# Fitting a nanobody to a bacterial methyltransferase

The target is a bacterial SAM-dependent methyltransferase: MPTSPKVKRQLLHILSHNEIQGTIYELGSGWGTLAFALAQRFPKCRIIAYENSLVPYIYSQIYKLVIKTENLHIKQENFFNAPLSKADVIVCYLSPNIMACLQPKLESELRQGTLVLTNTFALPSWIPQQTVEVEDLYGTKIYIYLNQNKI

The starting binder is a 125-residue nanobody: EVQLVESGGGLVQPGGSLRLSCAASGVTFSPNIMGWFRQAPGKGREFVATHERKGGGSRTNYADSVKGRFTISRDNAGNSVYLQMNSLRAEDTAVYYCLFFAIYDDEGVTVYTYWGQGTQVTVSS

Folding the sequences together gives this model.
């Protein structure tokens, strides 16, 4: 499901004052709406976007040819098989069942101090540093996590 | 804009003590979290300790490997953080990095994450 314009703007604003010099991972990029926005907004960061579904992946790769985004890398991979240890920021919009499966992978692979932003659905047993309510019709929540003290 | 100045690292024998300091400047607000992470050669970045201010209180967190030996504190203004390291061991040898982490509402919620340049701590006989 694509990220709504209001949620996209809020995610970009949350990150707007970070000194991010590394890599932003989007897990499940879909049609690429957020991935392209991240790449354009943060041109000094690498954006690595994972989308396993063929049709959204092909669409986003074609659109990438139209929009010149040299810092964006879209991969057709199951992100559960991809290494996450180099991420400085994780962004995702995934169903509750997928979030539950993702949590152990984050615990085992994420570097200490990595920032995790989730759209709508929380990591089941992580305590967010902040929850942000988007001013949309649904009161969509964004959860902000700092990965610390997991070992 | 935010600058973190770390100090207090150095060479010390096992069983010795060091006090690390980190001062944040270039900001008009206090961070929610200040803390310390470390990285030894060939290893990933490891959590050491954080001091969190939230809701009028404070909370400290420590990695199990340093509990009882290290103490984190903040000054009254909250823009400086200190790590008292006692009973140092060889495995504490690492570059220690200061973390500044803030969530601040300035026309919408914004996250501020800054890392210091690091200070070397070497524990060797």
């Amino acid at each position: 499901m694509p990220t709504s314009p209001k949620v996209k703007r809020q995610l970009l604003h949350i990150l707007s004052h970070n000194e991010i010099q590394g890599t932003i991972y989007e897990l499940g990029s879909g049609w690429g709406t957020l991935a392209f926005a991240l790449a354009q907004r943060f041109p000094k960061c690498r954006i690595i976007a994972y989308e396993n579904s063929l049709v959204p992946y092909i669409y986003s790769q074609i659109y990438k040819l139209v929009i010149k985004t040299e810092n964006l890398h879209i991969k057709q991979e199951n992100f559960f098989n991809a290494p996450l240890s180099k991420a400085d920021v994780i962004v995702c919009y995934l169903s509750p069942n997928i979030m539950a499966c993702l949590q152990p992978k984050l615990e085992s692979e994420l570097r200490q101090g990595t920032l995790v932003l989730t759209n709508t659905f929380a990591l089941p047993s992580w305590i967010p540093q902040q929850t942000v309510e988007v001013e949309d019709l649904y009161g969509t929540k964004i959860y902000i996590y700092l990965n610390q003290n997991k070992i | 804009e935010v600058q973190l100045v770390e100090s207090g690292g150095g060479l010390v024998q096992p069983g010795g003590s060091l006090r690390l300091s980190c001062a944040a400047s270039g900001v008009t607000f206090s961070p929610n979290i200040m803390g310390w992470f470390r990285q030894a050669p060939g290893k990933g970045r490891e959590f050491v300790a954080t001091h969190e201010r939230k809701g009028g209180g404070s909370r400290t967190n420590y990695a199990d490997s340093v509990k009882g030996r290290f103490t984190i504190s903040r000054d009254n203004a909250g823009n400086s953080v200190y790590l008292q390291m006692n009973s140092l061991r060889a495995e504490d040898t690492a570059v220690y990095y200061c973390l500044f982490f803030a969530i601040y509402d300035d026309e919408g919620v914004t996250v501020y994450t800054y890392w210091g340049q690091g200070t070397q701590v070497t524990v060797s006989s």

Every structure and outcome here is computed, so each effect on binding is a model's plausible guess rather than a measurement. Residues are numbered sequentially along each chain, not by an antibody scheme.

The nanobody's CDR3 loop lies along a target helix carrying His13 and Ile14, and along the loop after it, from His17 to Glu19. It also covers strand residues including Leu115, Val132, Ile144 and Leu146. The nanobody's framework meets target Arg111, Gln112 and Gly113. Each variant is built on the best design so far, called the template, and compared with it.

## The helix edge and the strand face

If the binder takes on Asp105Thr + Thr110Val, its engagement with the target will likely be enhanced. In CDR3, Thr110 hydrogen-bonds to target His13 and rests against His17. Valine, similar in shape but nonpolar, gives up the hydrogen bond and packs against both histidines, which may suit their flat rings. Position 105 has no lasting contact before or after, though its lost charge could matter too. This variant becomes the template.

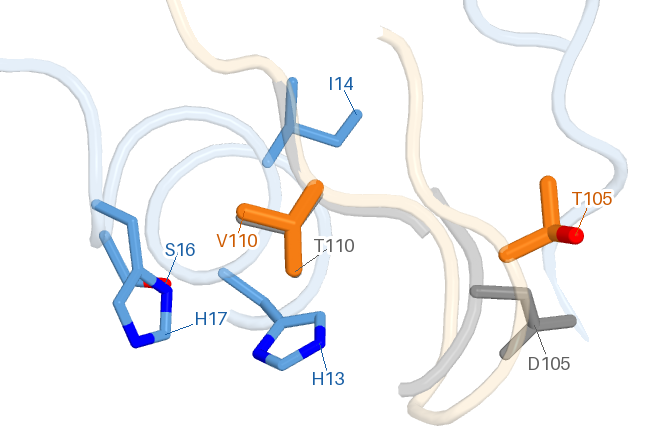
Thr110Val and Asp105Thr near target His13 and His17, with old side chains gray, new ones orange and target residues blue. Each close-up shows one of several predicted models, with close polar atoms joined by dashes; the text goes by what most predictions agree on, which may be fewer bonds.

Predicted binding, given Thr50Val + Val110Ser, drops sharply, and the model cannot place the binder with confidence. Serine offers less surface to target His13 and His17 than valine, while Val50 in CDR2 removes a hydroxyl from beside target Gln148. Polarity at 110 is unlikely to be the whole explanation, since the original threonine supports a bound pose.

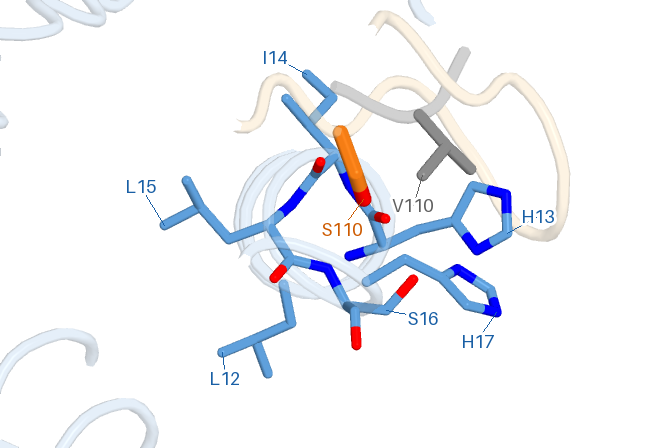
Val110Ser near target His13 and His17, overlaid on the template's pose.

In the Phe101Tyr + Glu107Ser variant, modelled recognition of the target is far poorer than in the template, with no reliable pose. Phe101 in CDR3 sits against target Leu115, Gln129 and Leu146, a largely nonpolar patch that may leave an added hydroxyl without a partner. Glu107 bonds to target His13 through its backbone, which serine could also do.

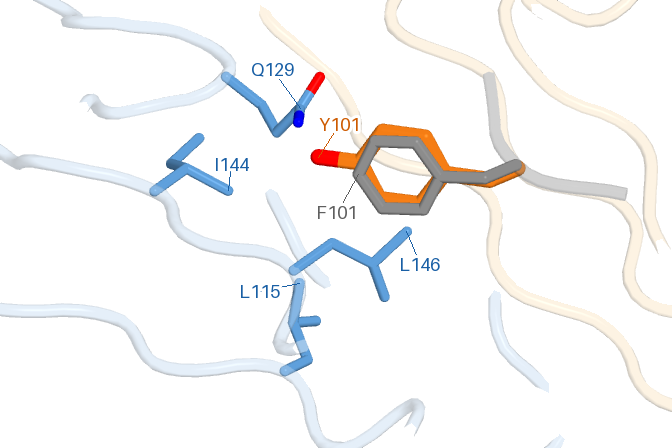
Phe101Tyr beside target Leu115, Gln129 and Leu146.

With Lys54Arg + Phe101Val, engagement will likely be severely impaired, and no convincing complex emerges. Lys54 in CDR2 only grazes target Pro128 and Gln129, and arginine keeps its charge. Valine is hydrophobic but much shorter than phenylalanine, so lost reach toward the target's leucines seems the likelier problem.

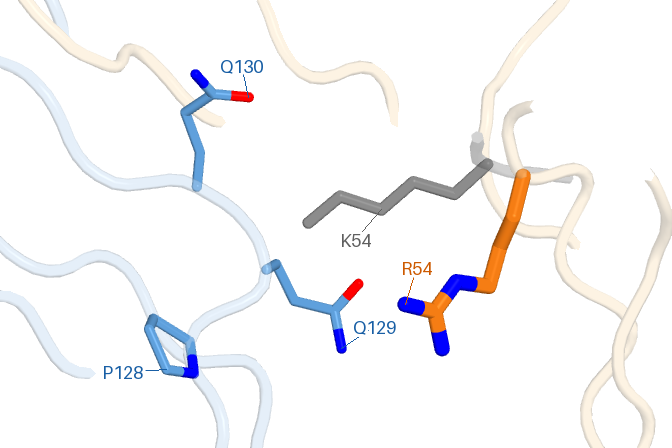
Lys54Arg near target Pro128 and Gln129, overlaid on the template's pose.

## The surface around target Leu115

Given Gly57Ser + Thr113Trp, predicted binding rises greatly. The binder's Thr113, late in CDR3, only brushes target Asn18. Tryptophan spreads over target Asp88, Val89 and Leu115, bonds to Asn18 through its own backbone, and hydrogen-bonds to the backbone of target Gly113. Nearby, binder Leu99 gains contact with target Leu146, while Phe101 loses Leu115.

Position 57 in CDR2 has no steady contact either way. The likely source of the gain is therefore the tryptophan, whose ring offers both a broad surface and a hydrogen-bond donor. Both substitutions enter the template.

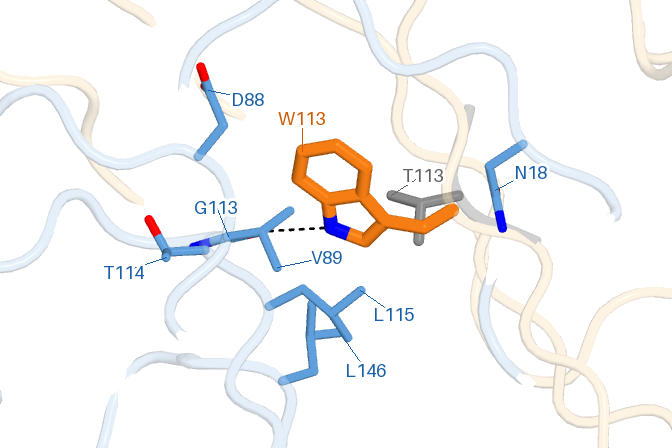
Thr113Trp among target Asn18, Asp88, Val89, Gly113 and Leu115.

In the Leu99Arg + Ile103Val variant, predicted recognition is poorer than in the template. Of these two CDR3 positions, 103 keeps its contact with target Gln130, while 99 trades packing on Leu146 for packing and a hydrogen bond at Gly113. The framework also loses contacts, Phe37 with target Gly113 and Arg45 with target Arg111. The new bond apparently does not repay the lost packing.

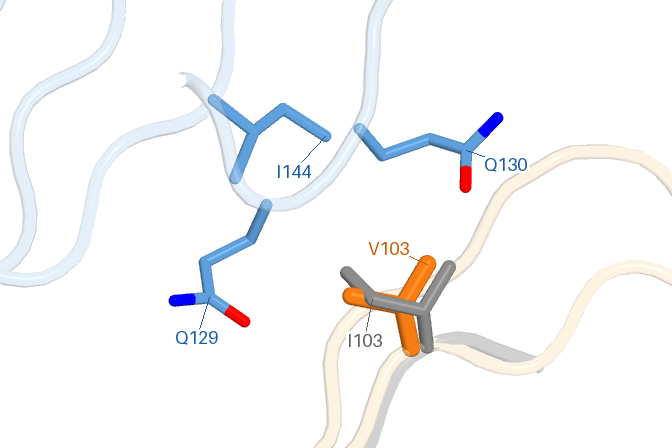
Ile103Val beside target Gln129, Gln130 and Ile144.

If the binder takes on Thr50Ser + Trp113Ile, its engagement will likely be greatly impaired. Isoleucine keeps the backbone bond to target Asn18 and still touches Leu115, but loses Asp88, Val89 and the bond to Gly113. Binder Leu99 also leaves target Leu146. Ser50 gives up only a faint contact with target Gln148, so the result suggests that position 113 needs more than hydrophobicity.

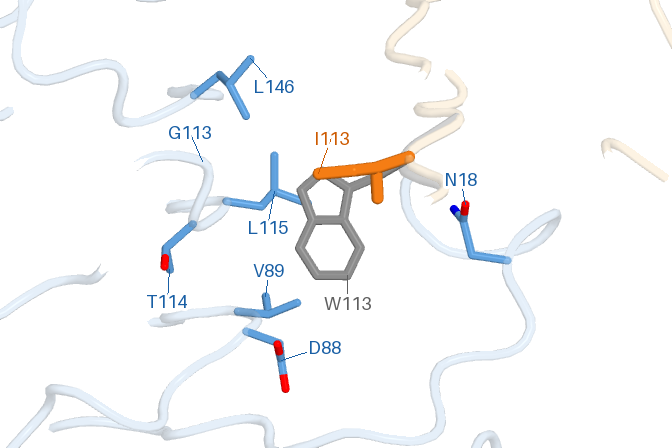
Trp113Ile among target Asp88, Val89, Gly113 and Leu115.

## Between the helix and the strands

Computed binding, given Val109Tyr + Val111Ile, stays about level. In CDR3, Tyr109 keeps valine's contact with target Val132 and adds Gln130. Ile111 retains the backbone bonds to target Ile14 and Asn18 and the packing on Ile14, Leu115 and Ile144, and also reaches Leu15. There seems to be room for both, but the extra contacts bring no clear benefit, and the template stays.

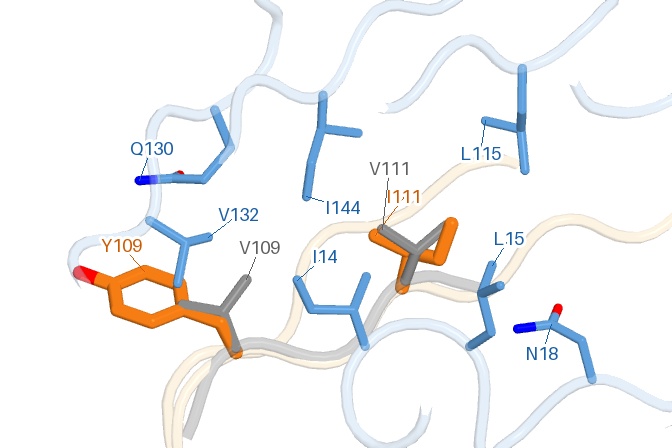
Val111Ile and Val109Tyr near target Ile14, Leu15, Gln130 and Val132.

In the Ile33Lys + Trp113Glu variant, modelled recognition is far poorer, and the binder finds no dependable position. Ile33 in CDR1 lightly touches target Gln129, Leu146 and Gln148, so lysine brings a charge to the interface's edge. Glutamate replaces the tryptophan ring with a negative charge near target Asp88, plausibly adding repulsion to lost packing.

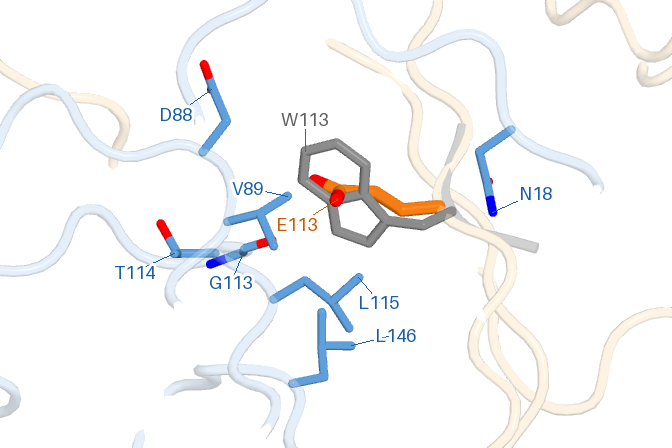
Trp113Glu near target Asp88, Val89 and Leu115, overlaid on the template's pose.

With Ile33Leu + Val111Tyr, engagement will likely be badly impaired, and the pose becomes uncertain. Leucine is a mild change at a marginal contact. Val111, however, nestles among target Ile14, Leu115 and Ile144. A space that accepts isoleucine may be too tight for tyrosine, which could pry apart the neighboring backbone bonds.

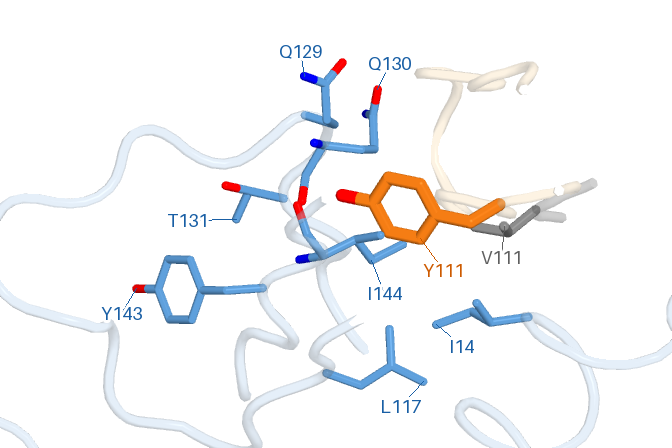
Val111Tyr near target Ile14 and Ile144, overlaid on the template's pose.

Given Leu99Lys + Phe101Gly, expected binding drops steeply, with no trustworthy pose. Both original residues cover target Leu146, and Phe101 also meets Gln129. Making one charged and stripping the other of its side chain probably dismantles this hydrophobic patch. Glycine may loosen CDR3 as well.

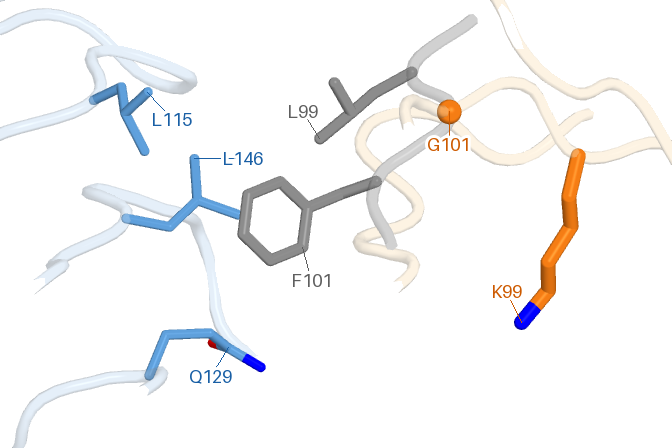
Phe101Gly and Leu99Lys beside target Leu115, Gln129 and Leu146.

## CDR3 from target His17 to Gln130

In the Glu107Ile + Tyr112Asp variant, predicted recognition is far below the template's, and no confident complex forms. Aspartate removes the CDR3 ring that lies against target His17. Glu107 contributes a backbone bond to target His13, so any harm from isoleucine may be indirect, perhaps through the loop's shape.

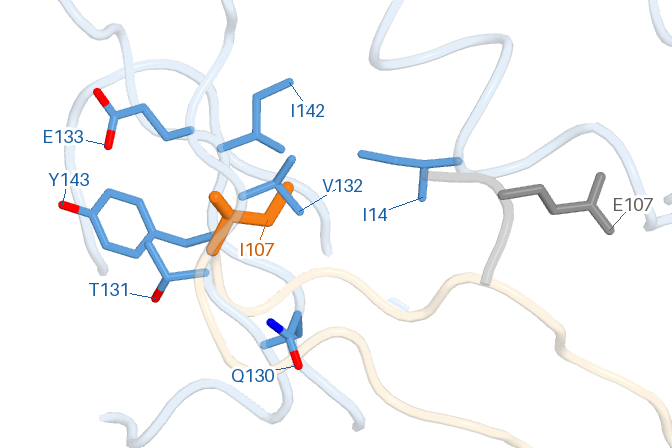
Glu107Ile near target Ile14, Val132 and Glu133, overlaid on the template's pose.

If the binder takes on Ile103Leu + Tyr112Gly, its engagement will likely be impaired. Leu103 still meets target Gln130, but Gly112 loses His17 and only skims Asn18. Binder Tyr114 also loses its hydrogen bond to the His17 backbone. New contacts, from binder Tyr104 to His17 and Val109 to Gln130, suggest a rearrangement that only partly makes up for the missing ring.

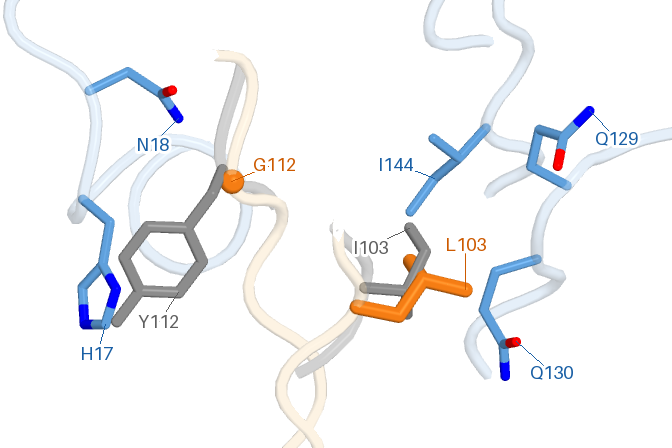
Ile103Leu and Tyr112Gly near target His17, Asn18 and Gln130.

Predicted binding, given Val111Glu + Trp113Thr, falls drastically, leaving no credible pose. Restoring threonine presumably forfeits the tryptophan's contacts, but earlier designs dock with Thr113. That points to Glu111 as an additional problem, since it would bury a charge among target Ile14, Leu115 and Ile144.

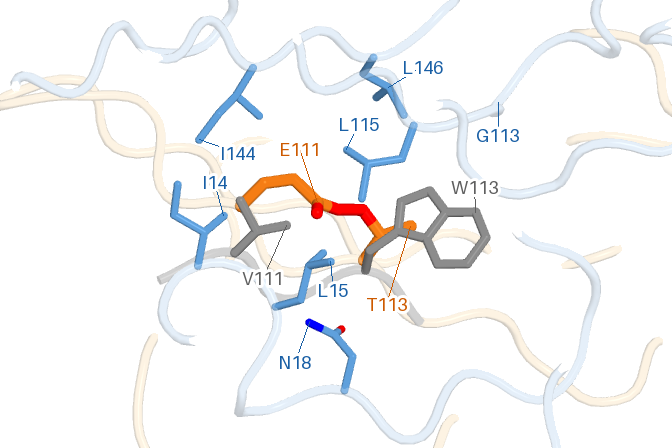
Trp113Thr and Val111Glu near target Ile14, Leu115 and Ile144, overlaid on the template's pose.

In the Phe101Tyr + Trp113Gln variant, modelled recognition is much poorer, and the binder's placement is unreliable. Glutamine can donate a hydrogen bond, but lacks a broad ring to cover target Val89 and Leu115. Tyrosine again brings a hydroxyl near target Leu146. Either could be responsible.

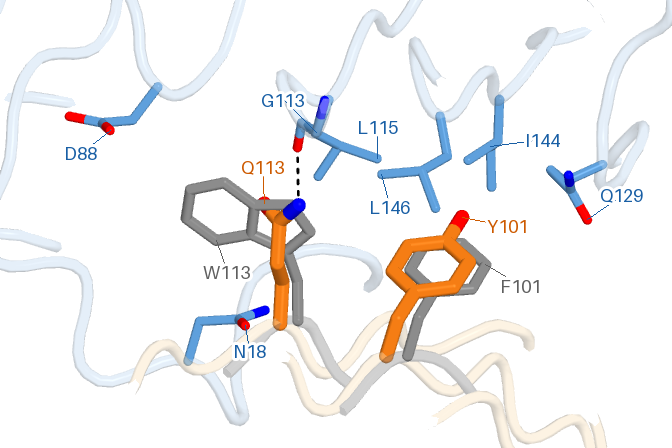
Trp113Gln and Phe101Tyr near target Asp88, Leu115 and Leu146.

With Phe101Asn + Tyr112Phe, engagement will likely be heavily impaired, again without a dependable pose. Phenylalanine preserves the ring that meets target His17, and a variant with glycine there still docks. Suspicion falls on Asn101, a small polar replacement for the ring against target Gln129 and Leu146.

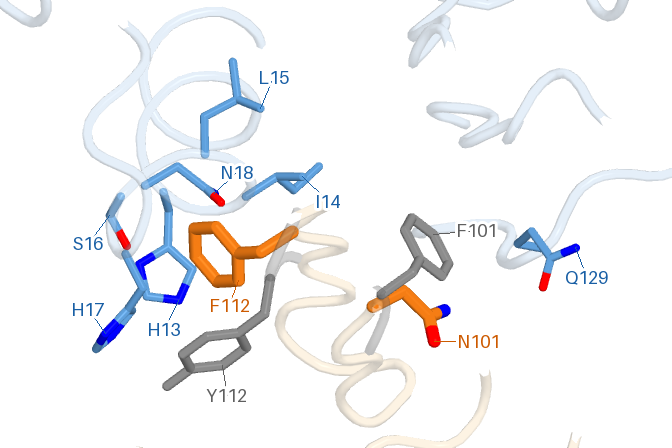
Phe101Asn and Tyr112Phe near target His17 and Gln129, overlaid on the template's pose.

Given Leu99Tyr + Ile103Leu, computed binding drops sharply. Like arginine, Tyr99 leaves target Leu146 to pack against Gly113 and bond to its backbone, and binder Val111 loses target Leu115. Leu103 keeps target Gln130 and adds Gln129, binder Val109 reaches Gln130, and binder Arg45 gains a salt bridge to target Asp88. These gains at polar residues seem not to offset the lost contact with two leucines.

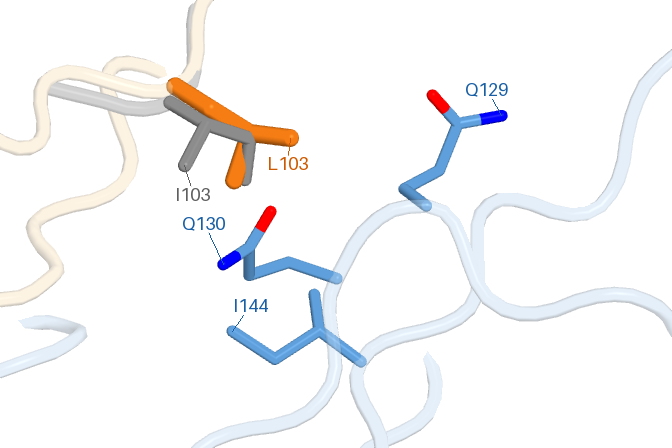
Ile103Leu beside target Gln129, Gln130 and Ile144.

## The interface as a whole

The best design carries Gly57Ser + Asp105Thr + Thr110Val + Thr113Trp. It has a confidently modelled interface and is predicted to bind far better than the start.

Its sequence is: EVQLVESGGGLVQPGGSLRLSCAASGVTFSPNIMGWFRQAPGKGREFVATHERKGGSSRTNYADSVKGRFTISRDNAGNSVYLQMNSLRAEDTAVYYCLFFAIYTDEGVVVYWYWGQGTQVTVSS

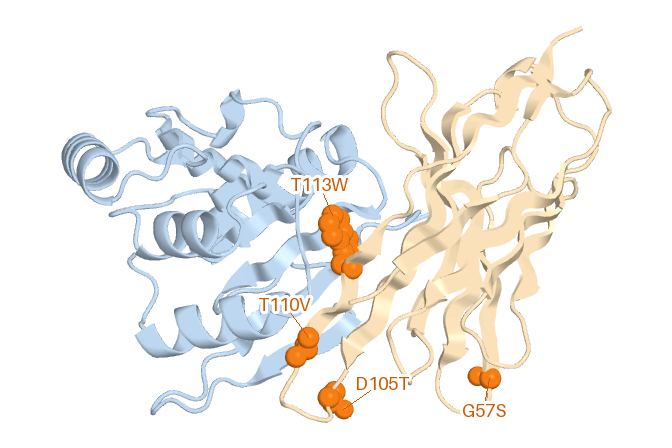
The final complex, with the target pale blue, the binder pale orange and side chains that differ from the start as orange spheres.

Because substitutions come in pairs, each position's role is an inference. Still, the predictions favor a binder whose CDR3 covers the target's hydrophobic strand residues while bonding to the helix and the loop after it. At binder position 113 they favor tryptophan, spanning target Asp88, Val89 and Leu115. At 111 they favor valine or isoleucine, against target Ile14 and Ile144. Leu99 and Phe101 suit target Leu146, while Val110 and a ring at 112 suit the target's histidines. Position 109 appears to accept valine or tyrosine, and framework residues Phe37, Arg45, Phe47 and Trp115 hold the stretch from target Arg111 to Gly113.

The predictions argue against shrinking Trp113 or Tyr112, replacing Phe101, putting charge or a bulky ring at 111, and trading Leu99's packing for a hydrogen bond. On this surface, they favor nonpolar side chains of the right size over extra contacts at the polar rim.